# Exploring a minibinder for a GIY-YIG domain protein

The target is a GIY-YIG domain-containing protein from Bacteroidota.

Target sequence: MRKTQELLAELEKYENKGRFQFRINDVLSLVCNIPIRKDYSGLYAFYSENKELVYVGISGREGSEGNIIHRKDGLRGRFLTGKQFGQRRSISLPIQMKLDGISTLEIHWFVTCGDNAKDIPRPIEKAIIEMFKLENNGKRPKWNKRD

Starting minibinder sequence: MTDDEIEDLLDGAYDELDDDPSVTAAERRLAYRYLRREGRSLLRELRRNGGSADPRSSRRSRRVTRAQEREAARQALRRARASRSSSSSR

The predicted pose of the binder on its target:
């Protein structure tokens, strides 16, 4: 098993987690099953039909005292209203999926900080991206490009 | 613009520090501390002075965003490096 896949499999330890599919013609907010909780922070990972990891993102940030700072409307709010590719995801994802020949995303999400979970999501995201780079000739997941 | 947009810029500034191979672990830790304390204020100022996203152009909007993220990371790193120089004597 690749070490990136081992890191992703470790996320299954979180009690609050789920997955859903997003197709180009879906309404993102209607298919998204991330709970409406302002006190949830965590991580989401996008996979193509081919089970390829194409993106890792987070909601929630470490504050100046080492505490969690939740985004407005938590993990769900950040996922639905966050910008990717210069636009809100509801607009940009179908466009980018068409450009990249992806018909369906499988989206996995994990509450890493909320209820009994106390993990700041940023270090987890970084570990996944760094391991992916090690296994893919220094390249980030396709949608985690920085240019 | 919105507080959510400032948080996105802050995320990007953290990414810039993480991706810079010239930054040591100690420098990164100090730069993180600066960003946790001052990053939002800095990014609001950079946003105010540096301009806003062009709603008609995704490419131009991304370029402006990247520049603000890089500048915030640069300033945090400069503060971290200055702090290390001062703290080397007790």
């Amino acid at each position: 098993m690749r070490k990136t896949q081992e890191l992703l499999a470790e996320l299954e330890k979180y009690e609050n987690k789920g997955r859903f599919q997003f197709r180009i013609n879906d309404v993102l907010s209607l298919v998204c099953n991330i709970p409406i909780r302002k006190d949830y922070s965590g991580l989401y990972a996008f996979y193509s039909e081919n089970k390829e990891l194409v993106y890792v993102g987070i909601s929630g940030r470490e504050g100046s005292e080492g505490n969690i700072i939740h985004r407005k409307d938590g993990l769900r709010g950040r996922f639905l209203t966050g910008k990717q590719f210069g636009q809100r995801r509801s607009i940009s994802l179908p466009i980018q999926m068409k450009l990249d020949g992806i018909s369906t995303l499988e989206i996995h999400w994990f509450v890493t900080c909320g209820d009994n979970a106390k993990d700041i999501p940023r270090p987890i995201e970084k570990a996944i991206i760094e391991m992916f780079k090690l296994e893919n000739n220094g390249k980030r997941p396709k949608w985690n490009k920085r240019d | 613009m919105t507080d959510d947009e400032i948080e996105d810029l802050l995320d990007g500034a953290y990414d810039e520090l993480d991706d810079d191979p010239s930054v040591t672990a100690a420098e990164r830790r100090l730069a993180y501390r600066y960003l946790r304390r001052e990053g939002r204020s800095l990014l609001r100022e950079l946003r105010r002075n540096g301009g806003s996203a062009d709603p008609r152009s995704s490419r131009r909007s991304r370029r402006v965003t990247r520049a603000q993220e890089r500048e915030a990371a640069r300033q945090a790193l400069r503060r971290a490096r200055a702090s290390r120089s001062s703290s080397s004597s007790r």

Every structure and binding effect described here comes from computation, not from laboratory measurement.

## 1. Aspartate 11 to glutamine

Changing aspartate 11 to glutamine in the binder's first helix decreases predicted affinity relative to the starting design, which serves as the template. The replacement trades a negative charge for a neutral amide. Neither version can be placed reliably on the target, so no particular contact explains the decrease. The template keeps Asp11.

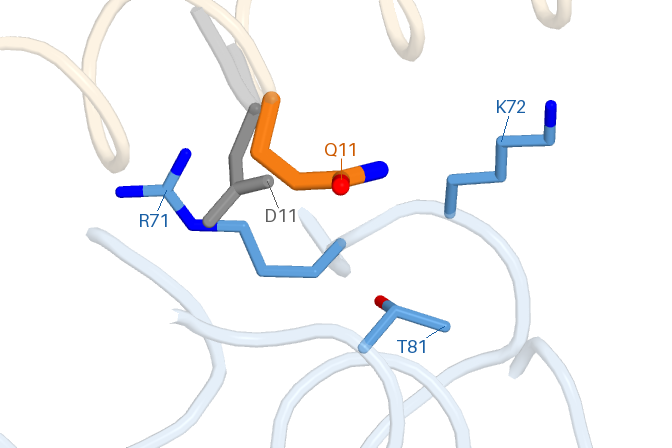
Binder aspartate 11 (old side chain, gray) to glutamine (new, orange), with target Arg71, Lys72 and Thr81 in blue and the old binder overlaid on the new pose. Throughout, dashed lines are the polar contacts of just the one model drawn; the description keeps to bonds found in a majority of the models.

## 2. Glutamate 5 to tryptophan

Glutamate 5 to tryptophan is predicted to diminish binding. A large aromatic ring takes the place of a flexible acid near the start of the binder's first helix. Tryptophan can bury plenty of surface when it finds a pocket, but the binding arrangement is uncertain with or without it. The mutant is set aside.

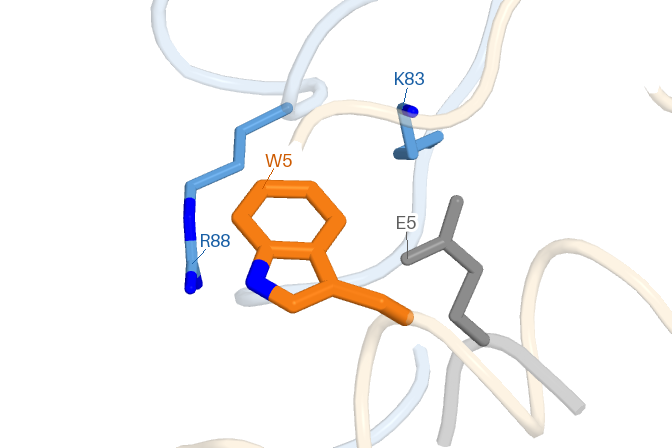
Binder glutamate 5 to tryptophan, shown with target Lys83 and Arg88.

## 3. Aspartate 8 to tryptophan

One helical turn along, the binder's aspartate 8 becomes tryptophan, and predicted affinity decreases. This replacement also removes a charge and adds bulk. Without a dependable model of either complex, the cause stays open, and Asp8 remains.

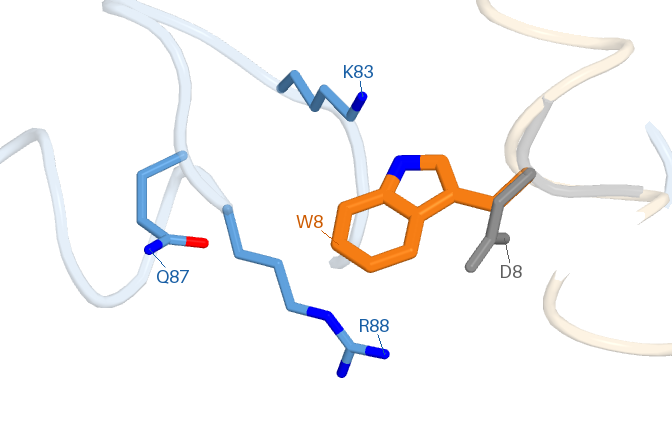
Binder aspartate 8 to tryptophan with target Lys83, Gln87 and Arg88, the old binder superimposed on the new pose.

## 4. Aspartates 11 and 18 to glutamate

This mutant pairs aspartate 11 to glutamate with aspartate 18 to glutamate, and it is predicted to diminish binding. Both side chains, on the binder's first helix, keep their charge and grow by one methylene group. Their partners are unresolved before and after, and the two effects cannot be separated. Neither replacement is kept.

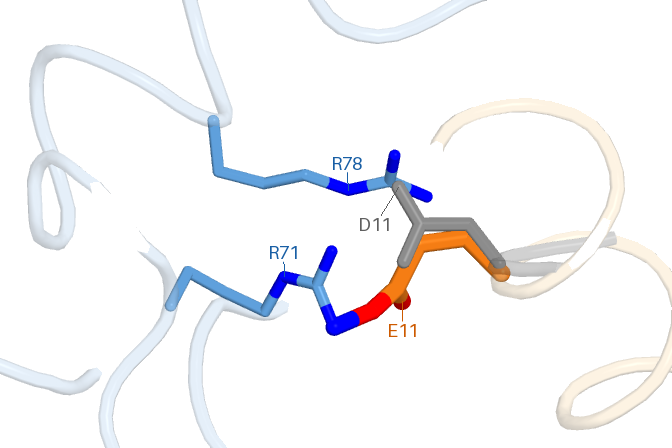
Binder aspartate 11 to glutamate with target Arg71 and Arg78, the old binder aligned to the new pose.

## 5. Aspartate 4 to asparagine

With aspartate 4 changed to asparagine, predicted affinity decreases. The replacement preserves size while removing a charge at the beginning of the binder's first helix. Acids often stabilize that end of a helix, which might matter here, but the docking is too uncertain to offer an explanation. The template is unchanged.

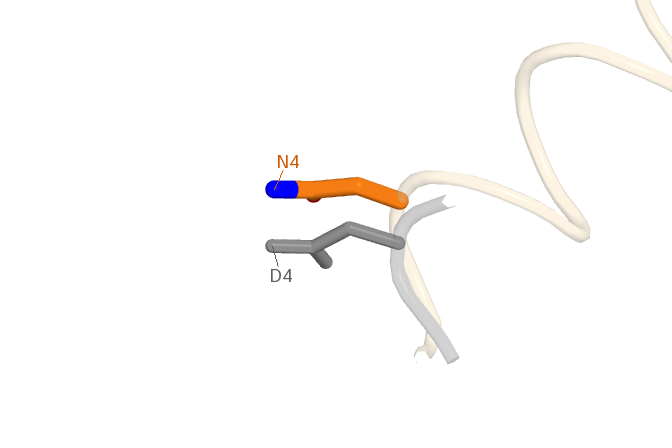
Binder aspartate 4 to asparagine, with the old binder overlaid on the new pose and no target residue near enough to draw.

## 6. Arginine 62 to leucine

In the binder's third helix, arginine 62 to leucine is predicted to diminish binding. A long, positive side chain gives way to a shorter, hydrophobic one. Neither has a trustworthy position against the target, so contacts cannot account for the result. Arg62 stays.

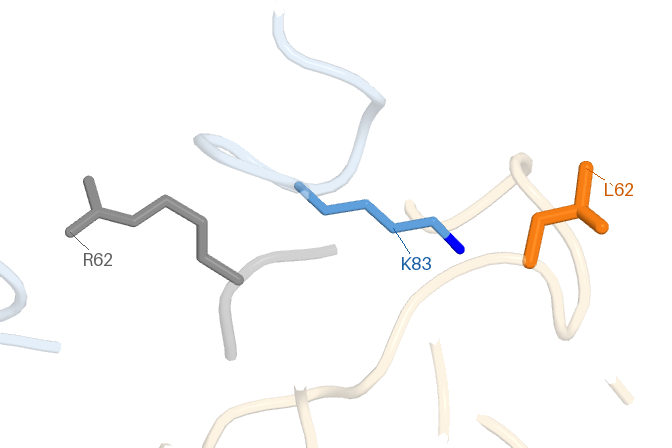
Binder arginine 62 to leucine with target Lys83, the old binder superimposed on the new pose.

## 7. Aspartate 8 to serine

Changing the binder's aspartate 8 to serine decreases predicted affinity, and the mutant is dropped. The binding mode remains undefined. Still, small, polar serine and bulky tryptophan both fare worse than aspartate, which suggests that losing the acid matters more than the size of its substitute.

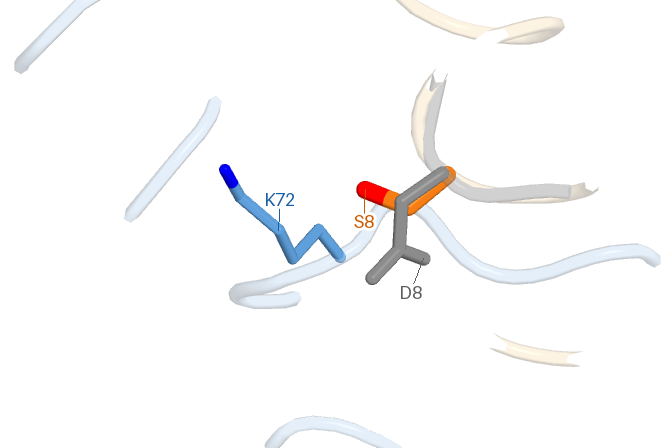
Binder aspartate 8 to serine with target Lys72, the old binder aligned to the new pose.

## 8. Glutamate 7 to arginine, leucine 10 to methionine

Together, glutamate 7 to arginine and leucine 10 to methionine are predicted to diminish binding. One reverses a charge on the binder's first helix, and the other makes a hydrophobic side chain more flexible. Neither mutant nor template docks convincingly, and either replacement could be responsible. Both are discarded.

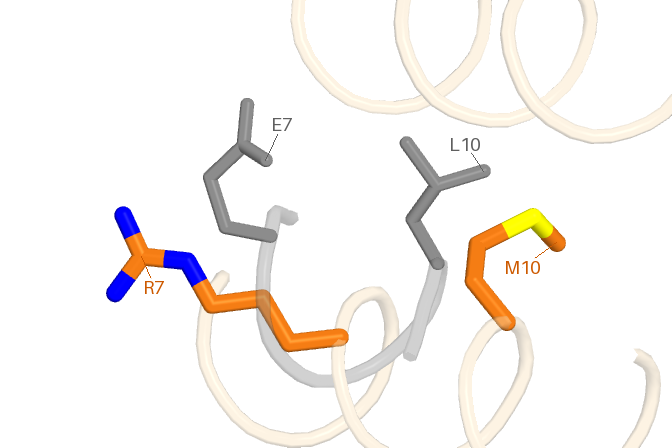
Binder glutamate 7 to arginine and leucine 10 to methionine, with the old binder overlaid on the new pose and no target residue within drawing range.

## 9. Glutamate 7 to isoleucine

When the binder's glutamate 7 changes to isoleucine, predicted affinity decreases. Isoleucine is hydrophobic, branches close to the backbone and cannot form salt bridges. There is no reliable interface to show which property matters, and the starting design remains the template.

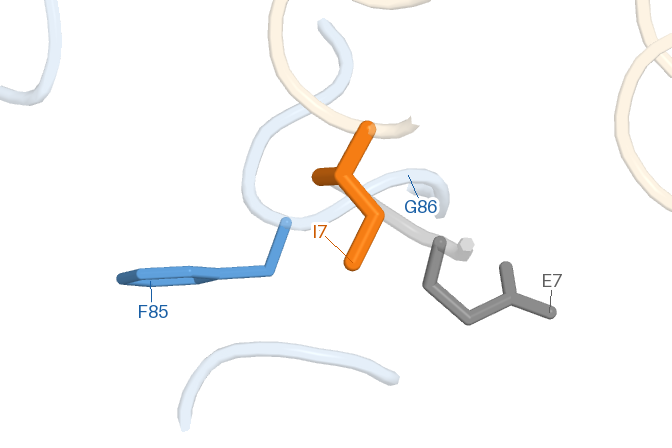
Binder glutamate 7 to isoleucine with target Phe85 and Gly86, the old binder superimposed on the new pose.

## 10. Arginine 36 to glutamate, serine 86 to arginine

This mutant combines arginine 36 to glutamate in the binder's second helix with serine 86 to arginine in its third, and predicted affinity increases greatly. Where the template has no clear placement, the mutant adopts a well-defined one. Its Glu36 hydrogen bonds to both the backbone and side chain of target Ser64, and rests against that residue and Ile69, both in target loop regions. Binder Arg86 makes no lasting contact.

The target site is rich in arginine and lysine, so turning a positive charge negative plausibly eases repulsion while supplying hydrogen bond acceptors. Neither replacement is tested alone, however, so the gain belongs to the pair. Both carry forward in the new template.

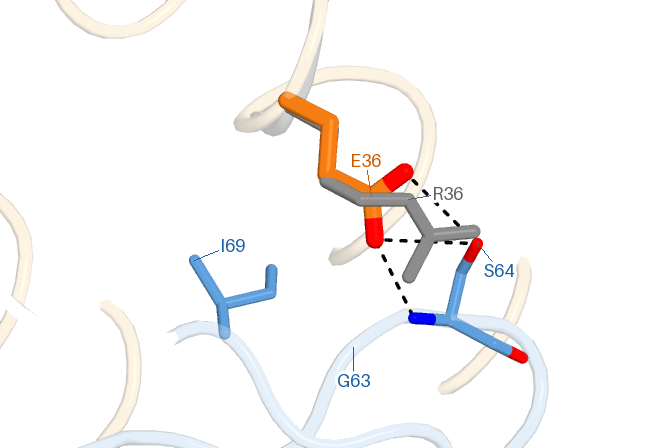
Binder arginine 36 to glutamate with target Gly63, Ser64 and Ile69, the old binder aligned to the new pose.

## 11. Glutamate 7 to isoleucine, aspartate 15 to arginine

Glutamate 7 to isoleucine, now joined by aspartate 15 to arginine, is predicted to diminish binding sharply. In the template, Glu7 forms a salt bridge with target Arg61 and lies against target Arg71, while Asp15 touches target Arg122 and pairs with its charge.

The mutant has no well-defined place on the target. Removing both acids and bringing a positive charge toward Arg122 is a likely reason, though each replacement's share is unknown. The template stands.

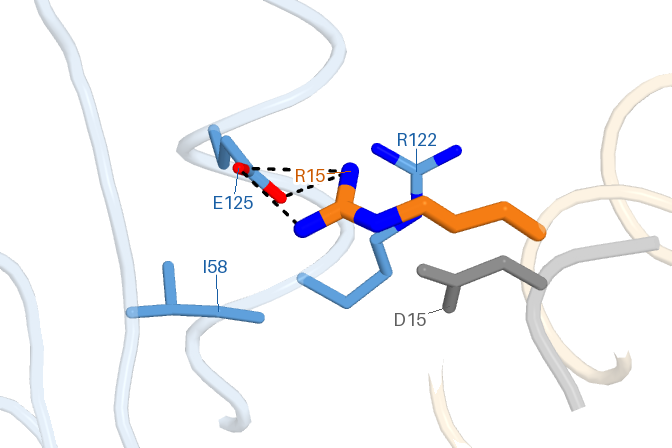
Binder aspartate 15 to arginine, shown with target Ile58, Arg122 and Glu125.

## 12. Aspartate 8 to arginine, tyrosine 14 to arginine

With aspartate 8 to arginine and tyrosine 14 to arginine, predicted affinity decreases steeply. The template's Asp8 makes salt bridges to target Arg71 and Arg78, and its Tyr14 leans on target Arg61. Both replacements put arginine beside target arginines, so repulsion may be why the mutant no longer docks reliably. The loss cannot be assigned to either alone, and neither is retained.

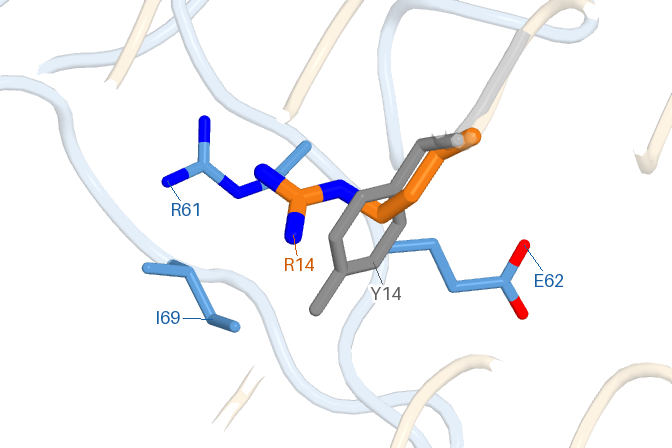
Binder tyrosine 14 to arginine with target Arg61, Glu62 and Ile69, the mutant overlaid on the template's pose.

## 13. Tyrosine 14 to valine

Tyrosine 14 to valine is predicted to boost binding. Like the tyrosine before it, this first-helix valine sits against target Arg61, so the contact does not require an aromatic ring. Elsewhere, binder Asp4 gains a backbone hydrogen bond to target Arg71, and binder Tyr32 comes to rest against target Glu62.

A compact hydrophobic side chain may suit the hydrocarbon stretch of Arg61 while letting the binder's helices settle more snugly. This mutant becomes the template, carrying Val14 along with Glu36 and Arg86.

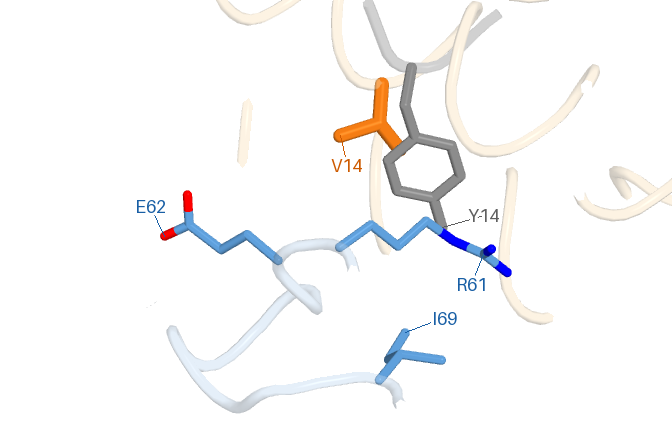
Binder tyrosine 14 to valine, shown with target Arg61, Glu62 and Ile69.

## 14. Aspartate 8 to histidine, arginine 59 to lysine

Combining aspartate 8 to histidine with arginine 59 to lysine brings a large decrease in predicted affinity. In the template, Asp8 bridges target Arg71 and Arg78, whereas Arg59, on the binder's third helix, has no consistent target partner. The mutant's placement is uncertain.

Histidine is mostly neutral and would be a poor substitute in those salt bridges. That reading fits the declines with tryptophan, serine and arginine at position 8, although an effect of binder Lys59 cannot be excluded. Both replacements are left behind.

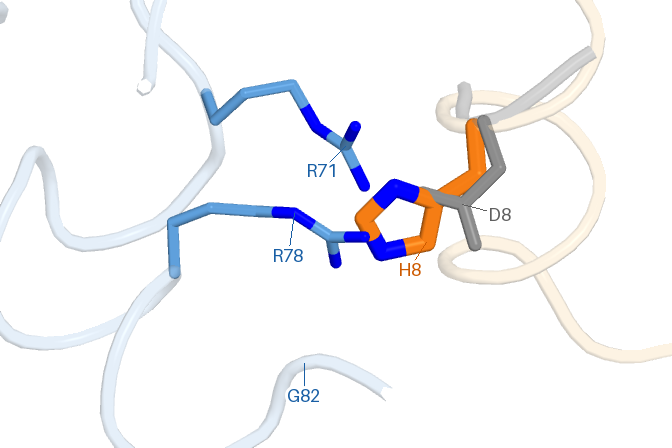
Binder aspartate 8 to histidine with target Arg71, Arg78 and Gly82, the mutant superimposed on the template's pose.

## 15. Glutamate 5 to arginine

Switching glutamate 5 to arginine is predicted to diminish binding. Binder Glu5 forms a salt bridge with target Lys83, while the arginine finds no stable partner on the target.

Other contacts shift too. Binder Arg63 now touches Lys83 and hydrogen bonds to the backbone of target Gly86, and binder Arg40 no longer sits close to the like charge of target Arg61. However, binder Asp4 loses its backbone hydrogen bond to target Arg71, and binder Arg62 loses its packing against target Asp147. The losses apparently outweigh the gains, and the template keeps Glu5.

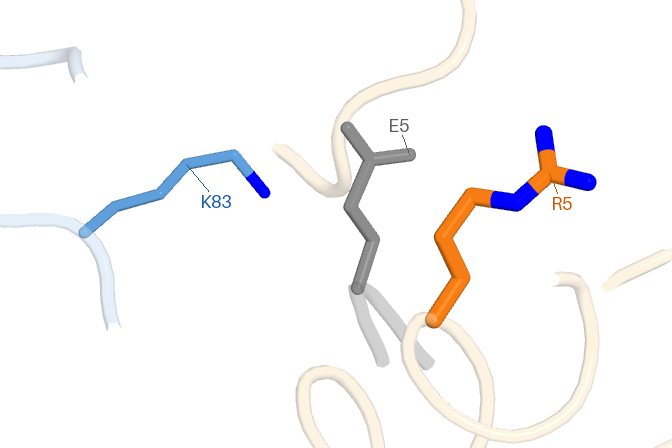
Binder glutamate 5 to arginine, shown with target Lys83.

## 16. Glutamate 7 to valine

On changing glutamate 7 to valine, predicted affinity decreases dramatically. The template's Glu7 pairs with the charge of target Arg61 and lies along target Arg71, but with valine the whole binding arrangement becomes doubtful. This single replacement suggests that the position needs glutamate's charge, its reach or both, in line with the earlier isoleucine and arginine mutants. Glu7 is kept.

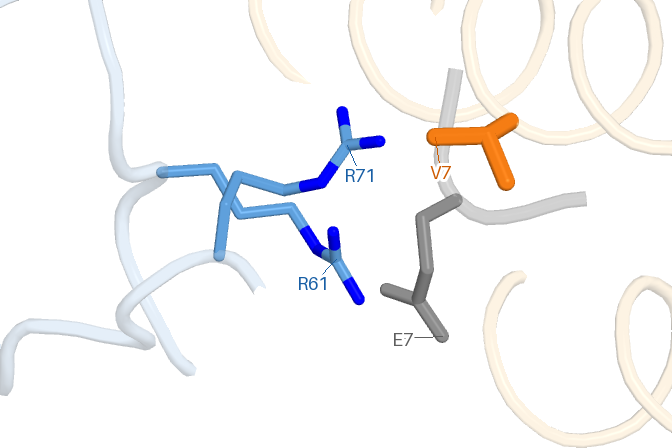
Binder glutamate 7 to valine with target Arg61 and Arg71, the mutant aligned to the template's pose.

## The final design

The best design overall is mutant 13, which carries tyrosine 14 to valine, arginine 36 to glutamate and serine 86 to arginine. Its predicted affinity is far above that of the starting design, and its interface is modelled with confidence.

Final sequence: MTDDEIEDLLDGAVDELDDDPSVTAAERRLAYRYLEREGRSLLRELRRNGGSADPRSSRRSRRVTRAQEREAARQALRRARASRSRSSSR

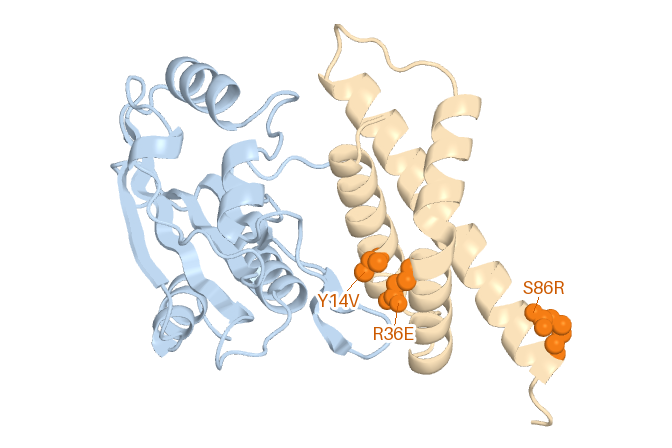
The whole final complex, with the target pale blue, the binder pale orange and the side chains that differ from the start as orange spheres.

## What this target wants from a binder

Above all, the predictions favor an acidic first helix facing the target's positive side chains. Binder Glu7 pairs with target Arg61, Asp8 with target Arg71 and Arg78, and Glu5 with target Lys83. Every mutant that alters one of these acids fares worse. The modelled network continues from binder Asp4 and Asp11 to target Arg71, with Asp11 also reaching Arg61. Farther along, binder Asp15, Asp18 and Asp19 meet target Arg122, and the latter two also reach target Lys126.

Between the acids, binder Leu10 and Val14 provide hydrophobic contact with target Arg61, and compact valine is favored over tyrosine at position 14. On the second helix, binder Arg29, Tyr32 and Glu36 gather around target Ser64. A hydrogen-bonding acid appears to suit position 36, although its predicted benefit is seen only together with binder Arg86. Positive charge has a place where the target offers an acid, as with binder Arg62 and target Asp147.

The predictions argue against adding arginine to the binding face of the first helix, or trading its acids for neutral side chains, whether polar or hydrophobic. Valine shows how much location matters: it is predicted to boost binding at position 14, where it preserves packing, and to diminish it sharply at position 7, where it removes a salt bridge.